Target: GrpB-like predicted nucleotidyltransferase (UPF0157 family) from *Rhizobium esperanzae*.

Target sequence, numbered sequentially: MDSVFRIVSHDCDEFRRERERLFIEVRNVTPVGLLLEVGSTAVPGLIGKEDIDFALIVPADQFVVARADLDKSFQRDGQQLSNFQYQGYVLPSKFDAAVQLTIRGSKFDTFQNFVSKMRRSPSLRRAYNKLKLEWDGKPMDEYRVAKRKFIEDVL

Starting binder, a nanobody (VHH), also numbered sequentially along the chain: DVQLQESGGGSVQAGGSLTLSCTASGLFIQYYIMGWYRQAPGKERELIATITNSGSIKYKDSVQGRFIITRDNTGDNTKSTVTLQMNRLKPEDTAVYYCNTYRQRTGDQTWGQGTRVTVSS

Predicted complex (target, then binder):
Amino acid sequence: MDSVFRIVSHDCDEFRRERERLFIEVRNVTPVGLLLEVGSTAVPGLIGKEDIDFALIVPADQFVVARADLDKSFQRDGQQLSNFQYQGYVLPSKFDAAVQLTIRGSKFDTFQNFVSKMRRSPSLRRAYNKLKLEWDGKPMDEYRVAKRKFIEDVL
Amino acid sequence: DVQLQESGGGSVQAGGSLTLSCTASGLFIQYYIMGWYRQAPGKERELIATITNSGSIKYKDSVQGRFIITRDNTGDNTKSTVTLQMNRLKPEDTAVYYCNTYRQRTGDQTWGQGTRVTVSS
């Protein structure tokens, strides 16, 4: 298994416009839940991603309906089994884009709090970028552990 | 899983040109960054050029202006071919060249078998 973390960077109007287009596309597919851009692209000044990531956070009683709506338009991400009340989807784009369907109050419902703290703190942003630089070229599984610990410490 | 087929390479005099080709096959191949690395005897493998599915290109400084990477994806998104046009070759370009694919979301990386390039003085 040759999984590595590598920093990928881009900074262009095309990437920004595509994030906006995809937000609208997901909203057109399903009216339920809170849709958020998450990950490094949600915070100005963070490095290291070409990926576009959204979270769709729904009440528990709306999960099945939201999943049905997303299933009509998007392909489920079949790479990993969901550990919890969670379903990932690939969004069609020239960029690698995804939406993660989660239940409100679940373990995965931490996106907004993390993004908010990162937006308010230049020192946290610098620390996260430093972490990514430290892990560039190193095993992905180990990077994910370090990343999870960083996120947990922020929250 | 990603499967790679490399072609091209061989021997050429300094100042000459060669073209390397790599076709990657797999699910969601359009999201993989593709490129070329090289390894000379006794040295570490080094990045030469990469191209993303969106067309963003990065070159090693010493090959910029001499090497040109291009990419063509098939319409069904199951194959992608990258081409490395190597011009004004120098003896220090002698190495085994490896095609590489990488998807940041998964960390999935695949290497080709290697293609030998020899540049004579």

The structures and the binding changes reported here are both computed; none of them was measured.

## Candidate 1: S54N

Edit S54N, in CDR2 of the binder, appears to impair binding to the target, by prediction. Neither the starting design nor the edited form gave a pose that could be modelled with confidence, so no contact can be credited to S54 or to N54. Asparagine is larger than serine and carries an amide in place of a hydroxyl, but the models do not show why that would matter. The starting design remained the running best.

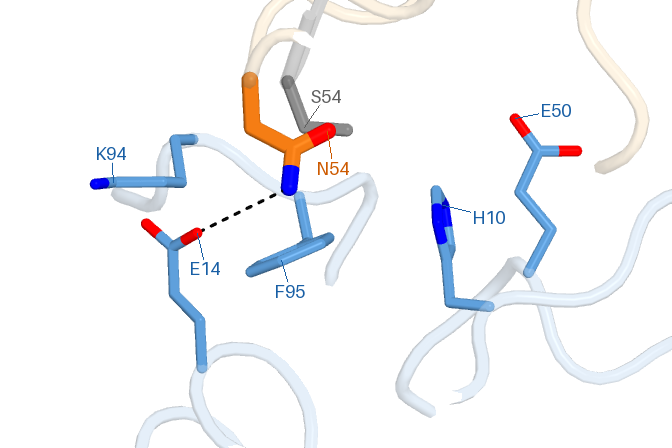
Close-up of S54N, with the old side chain in gray, the new one in orange and target residues H10, E14, E50, K94 and F95 in blue. Dashes in these pictures mark polar contacts in a single prediction; the text counts only contacts that most of the models share.

## Candidate 2: R103N

Against the target, the R103N form was predicted to perform worse than the running best. R103 lies in CDR3, and the edit replaced a long, positively charged side chain with a shorter, neutral one. The placement of the binder was uncertain both before and after, so the contacts offer no explanation. Loss of the positive charge is one possible cause, since the target has many acidic residues. R103 was kept.

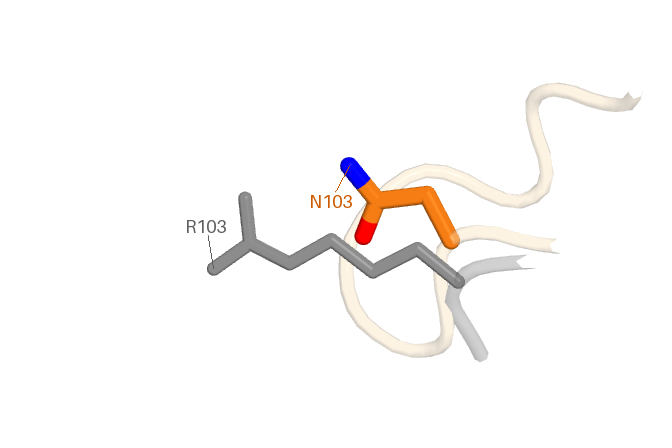
Close-up of R103N, with the old binder laid onto the new pose; no target residue is close enough to be drawn.

## Candidate 3: N53W

The predicted outcome of N53W for engagement of the target was a loss. The edit exchanged a small polar side chain in CDR2 for a large aromatic one. With no reliable pose for either form, it cannot be said what N53 or W53 touched. The added bulk may have been hard to accommodate, though this is inferred from size alone. The running best kept N53.

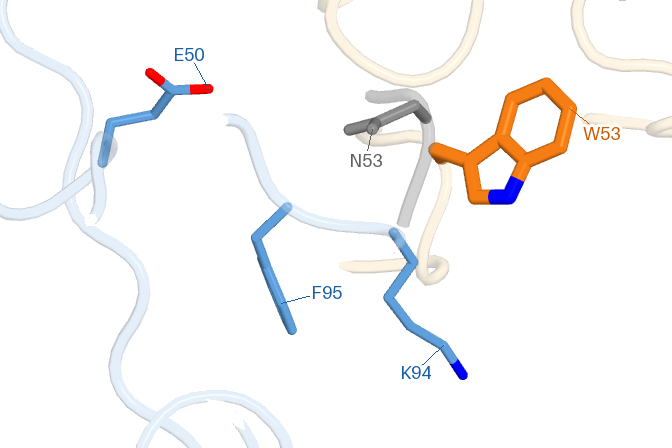
Close-up of N53W, with target residues E50, K94 and F95 drawn.

## Candidate 4: R105I

Applied to this binder, R105I is predicted to be detrimental to binding the target. The edit, in CDR3, removed a positive charge and put a branched hydrophobic side chain in its place. No dependable pose was available on either side of the comparison, so the loss cannot be traced to particular contacts. It is consistent with a need for the charge of arginine. R105 stayed in the running best.

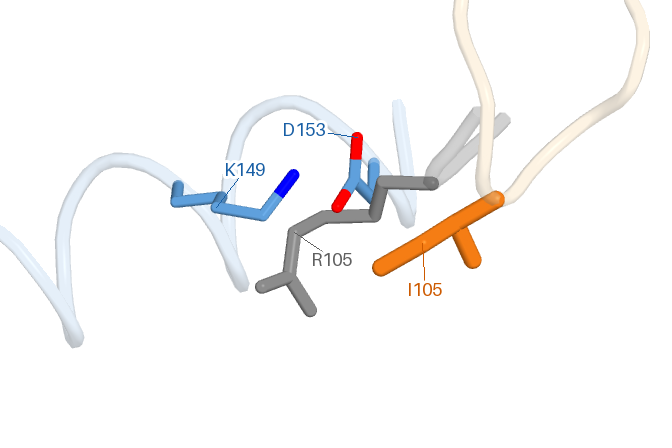
Close-up of R105I, with the old binder laid onto the new pose and target residues K149 and D153 drawn.

## Candidate 5: R105P

On the matter of R105P, binding is predicted to suffer. This edit also took the charge from position 105, this time with proline, which restricts the backbone as well. The models again left the binding mode unsettled for both forms. Isoleucine and proline share little except the absence of a charge, so the two losses together point tentatively to the arginine side chain itself. The running best was unchanged.

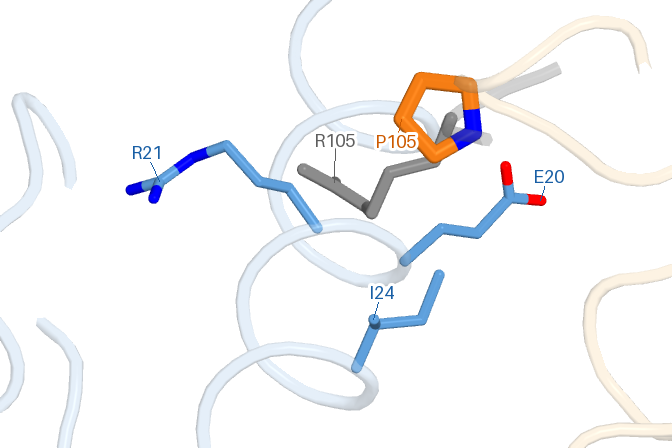
Close-up of R105P, with the old binder laid onto the new pose and target residues E20, R21 and I24 drawn.

## Candidate 6: D108Y

Edit D108Y, in CDR3, appears to improve binding to the target, according to the prediction. D108 had no contact that could be assigned, because the earlier pose was not reliable. In the edited form the binder's Y108 packed against Q79 of the target. The edit removed a negative charge and supplied a broad aromatic surface, and either change may have contributed. D108Y was carried forward, and the design containing it became the running best.

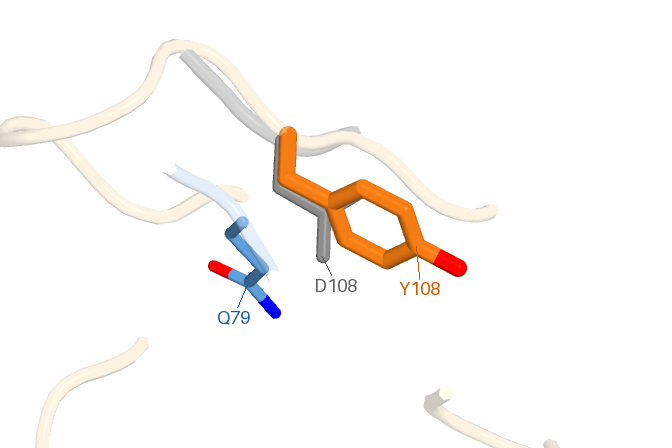
Close-up of D108Y, with the old binder laid onto the new pose and target residue Q79 drawn.

## Candidate 7: Y102R

Against the target, the Y102R form was predicted to perform far worse than the running best. In the running best, Y102 of CDR3 packed against target residues S3 and M140. With R102 the pose was no longer confident, and those contacts could not be assigned. A plausible reason is that a charged side chain is a poor partner for the hydrophobic M140. Y102 was retained.

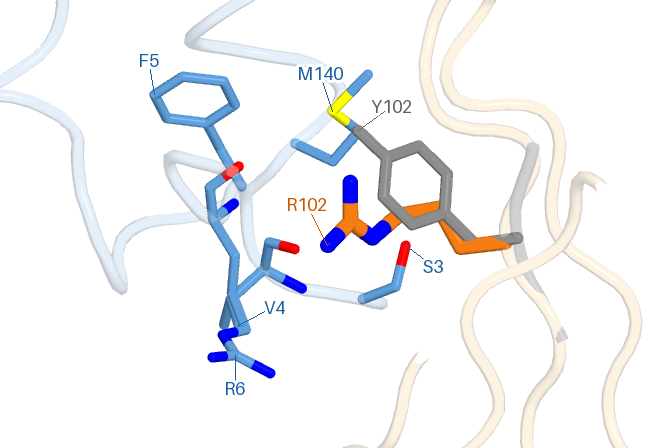
Close-up of Y102R, with the variant laid onto the earlier design's pose and target residues S3, V4, F5, R6 and M140 drawn.

## Candidate 8: N53D

The predicted outcome of N53D for engagement of the target was a large loss. N53, in CDR2, had made no lasting contact with the target, so no particular interaction was given up, yet the edited form had no confident pose. The edit introduced a negative charge, which may be unwelcome opposite a target rich in acidic residues; the contacts themselves do not settle the matter. The running best kept N53.

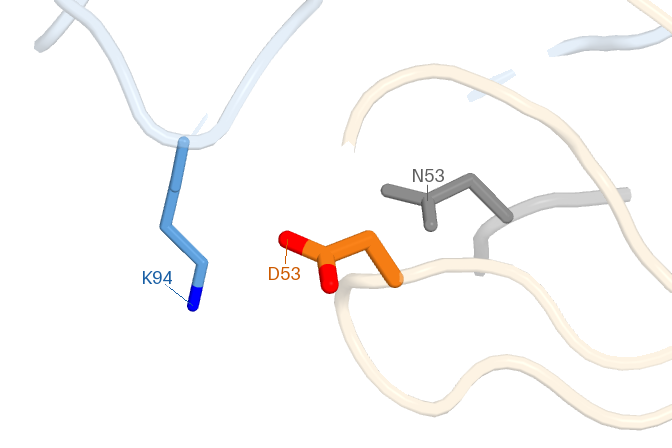
Close-up of N53D, with target residue K94 drawn.

## Candidate 9: F28G

Applied to this binder, F28G is predicted to be roughly neutral for binding the target. F28, in CDR1, had packed against V90, and G28 made no stable contact. Elsewhere the binder's Q30 gained a hydrogen bond to the backbone of S93 and packing on K94, while K58 packed on G137. Hydrogen bonds were lost from Y31 to the backbone of S93, from Y37 to the backbone of V4, and from Q109 to the backbone of S3. The gains may have offset the losses. F28 stayed in the running best.

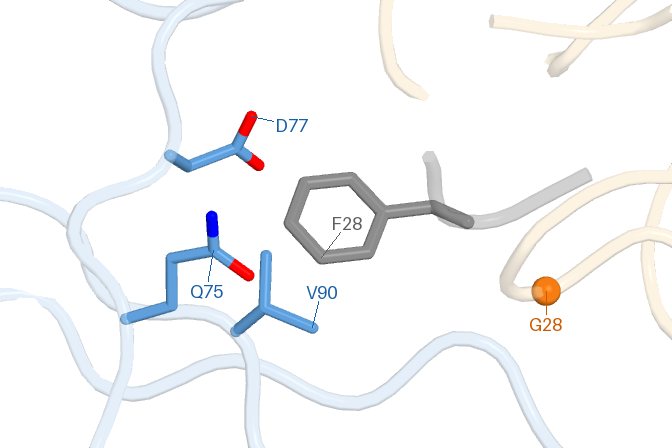
Close-up of F28G, with target residues Q75, D77 and V90 drawn.

## Candidate 10: L27Q

On the matter of L27Q, binding is predicted to be about unaffected. L27, in CDR1, had only a marginal contact with Q75 of the target, and Q27 had none that persisted. A salt bridge between the binder's K58 and the target's D136 also disappeared. Since the predicted binding hardly moved, neither interaction seems to have carried much weight. The edit was not carried forward.

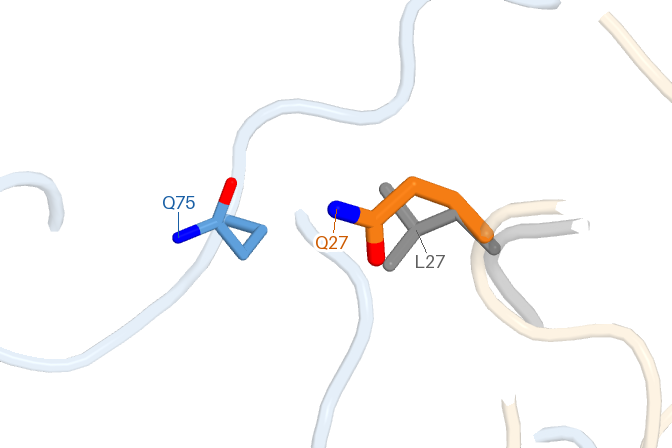
Close-up of L27Q, with target residue Q75 drawn.

## Candidate 11: Q104S

Edit Q104S appears to impair binding to the target, as predicted. Q104, in CDR3, had packed on F5, and its backbone had hydrogen-bonded to R144. S104 instead formed a hydrogen bond to D51, and the whole pose shifted. F28 then packed on D77, S54 packed on F95, and Y37 hydrogen-bonded to R6. In exchange, the binder lost the bond from Y37 to the backbone of V4, the packing of L47 on V4, and the bond from T50 to R6. The shorter serine probably could not replace the reach of glutamine. Q104 was kept.

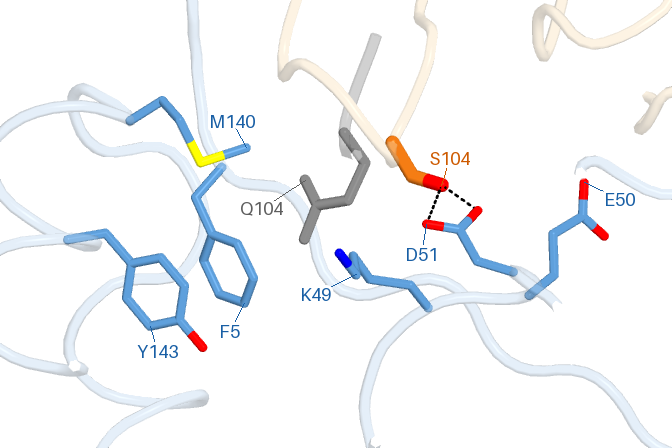
Close-up of Q104S, with target residues F5, K49, E50, D51, M140 and Y143 drawn.

## Candidate 12: I33F

Against the target, the I33F form was predicted to perform better than the running best. I33, in CDR1, had made no lasting contact. F33 packed on V8 and E50 of the target, and the backbone of the binder's T106 gained a hydrogen bond to R144. The larger aromatic side chain plausibly covered target surface that isoleucine had left untouched. I33F was carried forward, so the running best now held D108Y+I33F.

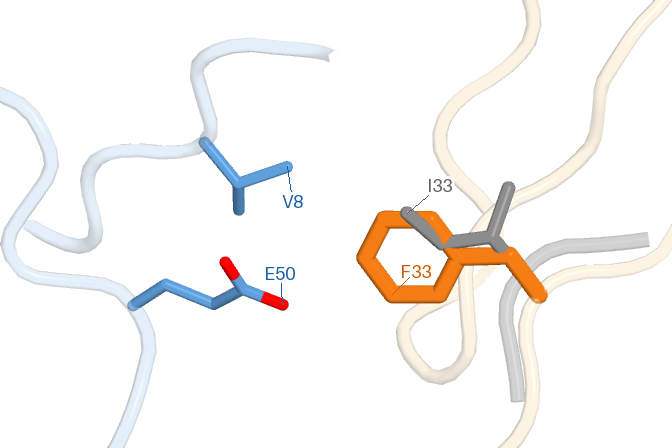
Close-up of I33F, with target residues V8 and E50 drawn.

## Candidate 13: R105F

The predicted outcome of R105F for engagement of the target was a large loss. In the running best, R105 of CDR3 formed salt bridges with D51, D53 and D96, packed on D51, D96 and A98, and hydrogen-bonded to the backbone of I52 and D96. Its own backbone bonded to R144. With F105 no confident pose remained. Phenylalanine has bulk but no charge, so it could not replace the salt bridges to this acidic group, which fits the earlier losses with isoleucine and proline. R105 was retained.

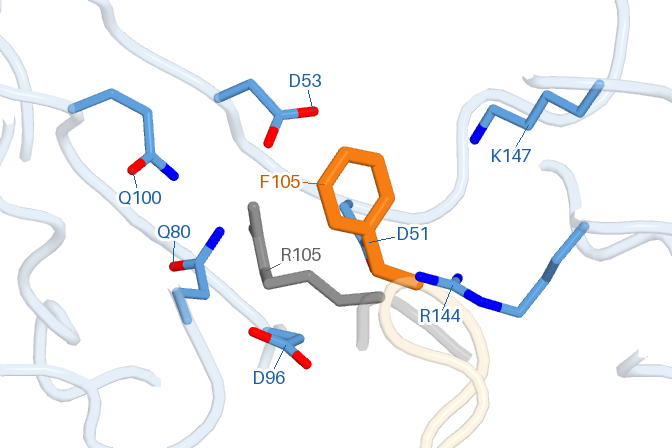
Close-up of R105F, with the variant laid onto the earlier design's pose and target residues D51, D53, Q80, D96, Q100, R144 and K147 drawn.

## Candidate 14: G107Q

Applied to this binder, G107Q is predicted to be detrimental to binding the target. G107, in CDR3, had come only marginally near R144, whereas Q107 both packed on R144 and hydrogen-bonded to it. Three other hydrogen bonds vanished: from Y31 to the backbone of L91, from Y37 to the backbone of V4, and from the backbone of T106 to R144. A side chain at this glycine may therefore have cost more around it than it gained. The running best kept G107.

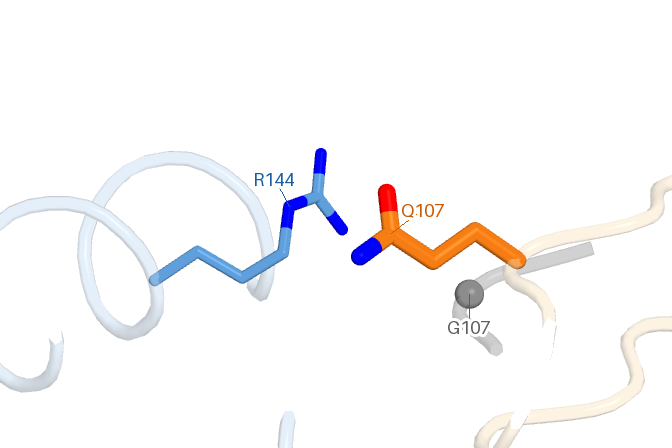
Close-up of G107Q, with target residue R144 drawn.

## Candidate 15: Y32F

On the matter of Y32F, binding is predicted to be about unaffected. The edit, in CDR1, removed only a hydroxyl group. Y32 had hydrogen-bonded to Q79 of the target; F32 packed on the same residue. F28 gained packing on D77, and Y31 lost its hydrogen bond to the backbone of L91. The aromatic ring seems to have compensated for the missing hydroxyl. Y32 stayed in the running best.

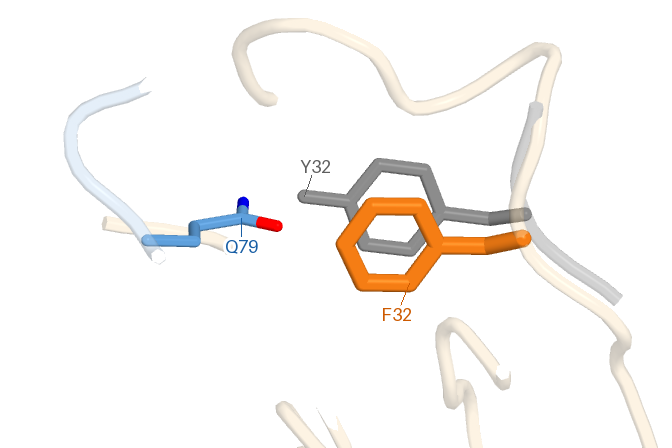
Close-up of Y32F, with target residue Q79 drawn.

## Candidate 16: T50Y

Edit T50Y appears to impair binding to the target severely, by prediction. T50, in CDR2, had hydrogen-bonded to R6, and Y50 made no stable contact of its own. Also lost were the packing of F33 on V8 and the hydrogen bonds from Y37 to the backbone of V4 and from Q104 to the backbone of R6. Tyrosine is much larger than threonine, and its bulk probably disturbed the neighboring contacts. T50 was kept.

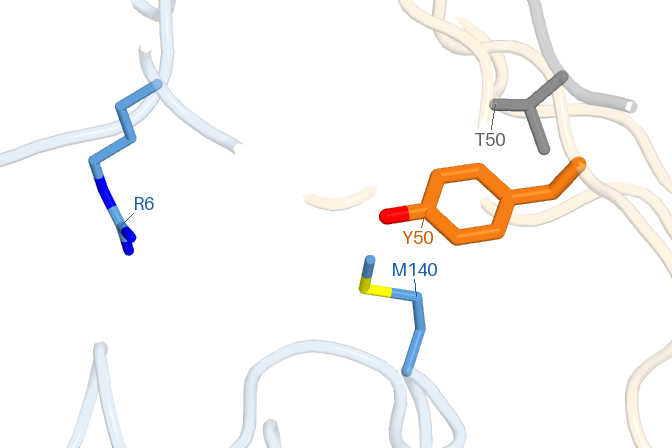
Close-up of T50Y, with target residues R6 and M140 drawn.

## Candidate 17: Y102L

Against the target, the Y102L form was predicted to perform better than the running best. Y102, in CDR3, had packed on S3 and M140 and hydrogen-bonded to the backbone of V4. L102 kept the packing but not the hydrogen bond, and the backbone of Q104 lost its bond to R144. The listed contacts alone do not explain a gain; leucine, being fully hydrophobic, may simply suit M140 better. Y102L was carried forward, giving D108Y+I33F+Y102L as the running best.

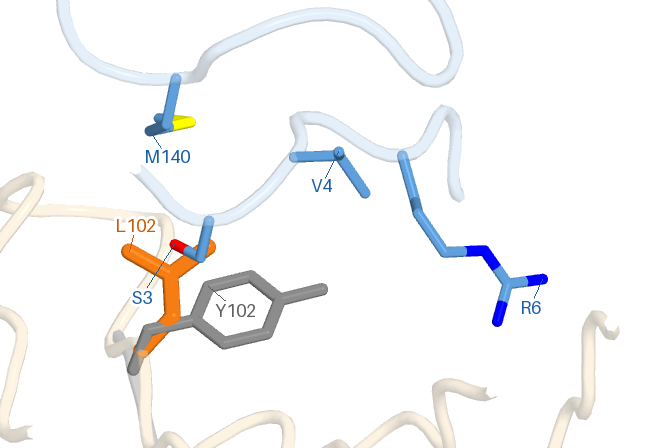
Close-up of Y102L, with target residues S3, V4, R6 and M140 drawn.

## Candidate 18: G107N

The predicted outcome of G107N for engagement of the target was a large loss. G107 had made only slight contact with M140, D141 and R144. N107 hydrogen-bonded to D141 and packed on R144, while F33 gained packing on R6 and the backbone of Q104 bonded to R144. Against this, F28 no longer packed on Q75, the backbone of S56 lost its bond to R6, and Q104 lost its bond to E50. As with glutamine, new local contacts did not make up for filling the glycine position. G107 was kept.

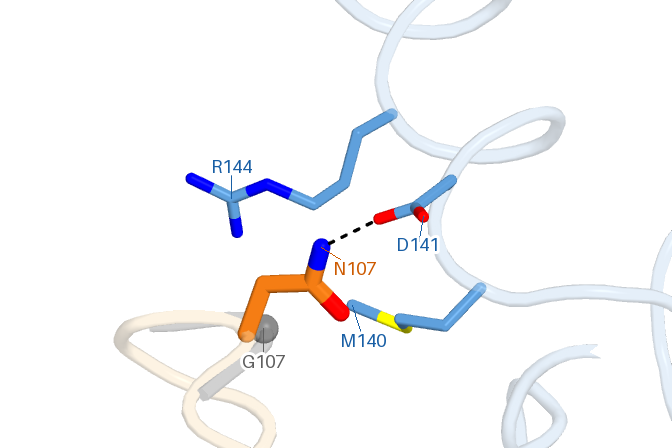
Close-up of G107N, with target residues M140, D141 and R144 drawn.

## Overall best

The overall best was the design carrying D108Y+I33F+Y102L, predicted to bind far better than the starting design and modelled with a confident interface: DVQLQESGGGSVQAGGSLTLSCTASGLFIQYYFMGWYRQAPGKERELIATITNSGSIKYKDSVQGRFIITRDNTGDNTKSTVTLQMNRLKPEDTAVYYCNTLRQRTGYQTWGQGTRVTVSS

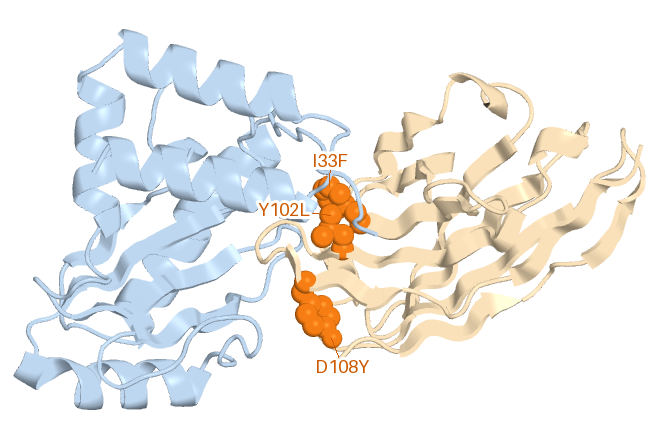
The whole complex, with the target in pale blue, the binder in pale orange and the side chains that differ from the start as orange spheres.

## What this target wants from a binder

The predictions favor a positively charged CDR3 set against the target's acidic residues. R105 is the clearest case: in the overall best it forms salt bridges with D53 and D96, and isoleucine, proline and phenylalanine were all predicted to be worse there. R103 forms salt bridges with D77 and D96, and its one tested replacement, asparagine, was also predicted to lose, although that comparison had no reliable pose behind it.

Around these charges, the predictions favor hydrophobic or aromatic side chains at three positions. Position 102 suits leucine, beside S3 and M140, better than tyrosine, and tyrosine far better than arginine. Position 33 favors phenylalanine, which packs on V8, over isoleucine. Position 108 favors tyrosine, which packs on Q79, over aspartate.

Some positions call for restraint. Threonine at 50 hydrogen-bonds to R6, and tyrosine there was strongly disfavored. Glutamine at 104 reaches F5, M140, E50 and the backbone of R6, and serine was a poorer substitute. Glycine at 107 is best left without a side chain, since both glutamine and asparagine lost despite making new contacts. In CDR2, tryptophan or aspartate at 53 and asparagine at 54 are best avoided, for reasons the models leave unclear.

CDR1 is more forgiving at positions 27, 28 and 32, where the edits tried changed little. For this target, the predictions favor keeping the CDR3 arginines, placing hydrophobic or aromatic side chains at 33, 102 and 108, and adding neither bulk at 50 nor a side chain at 107.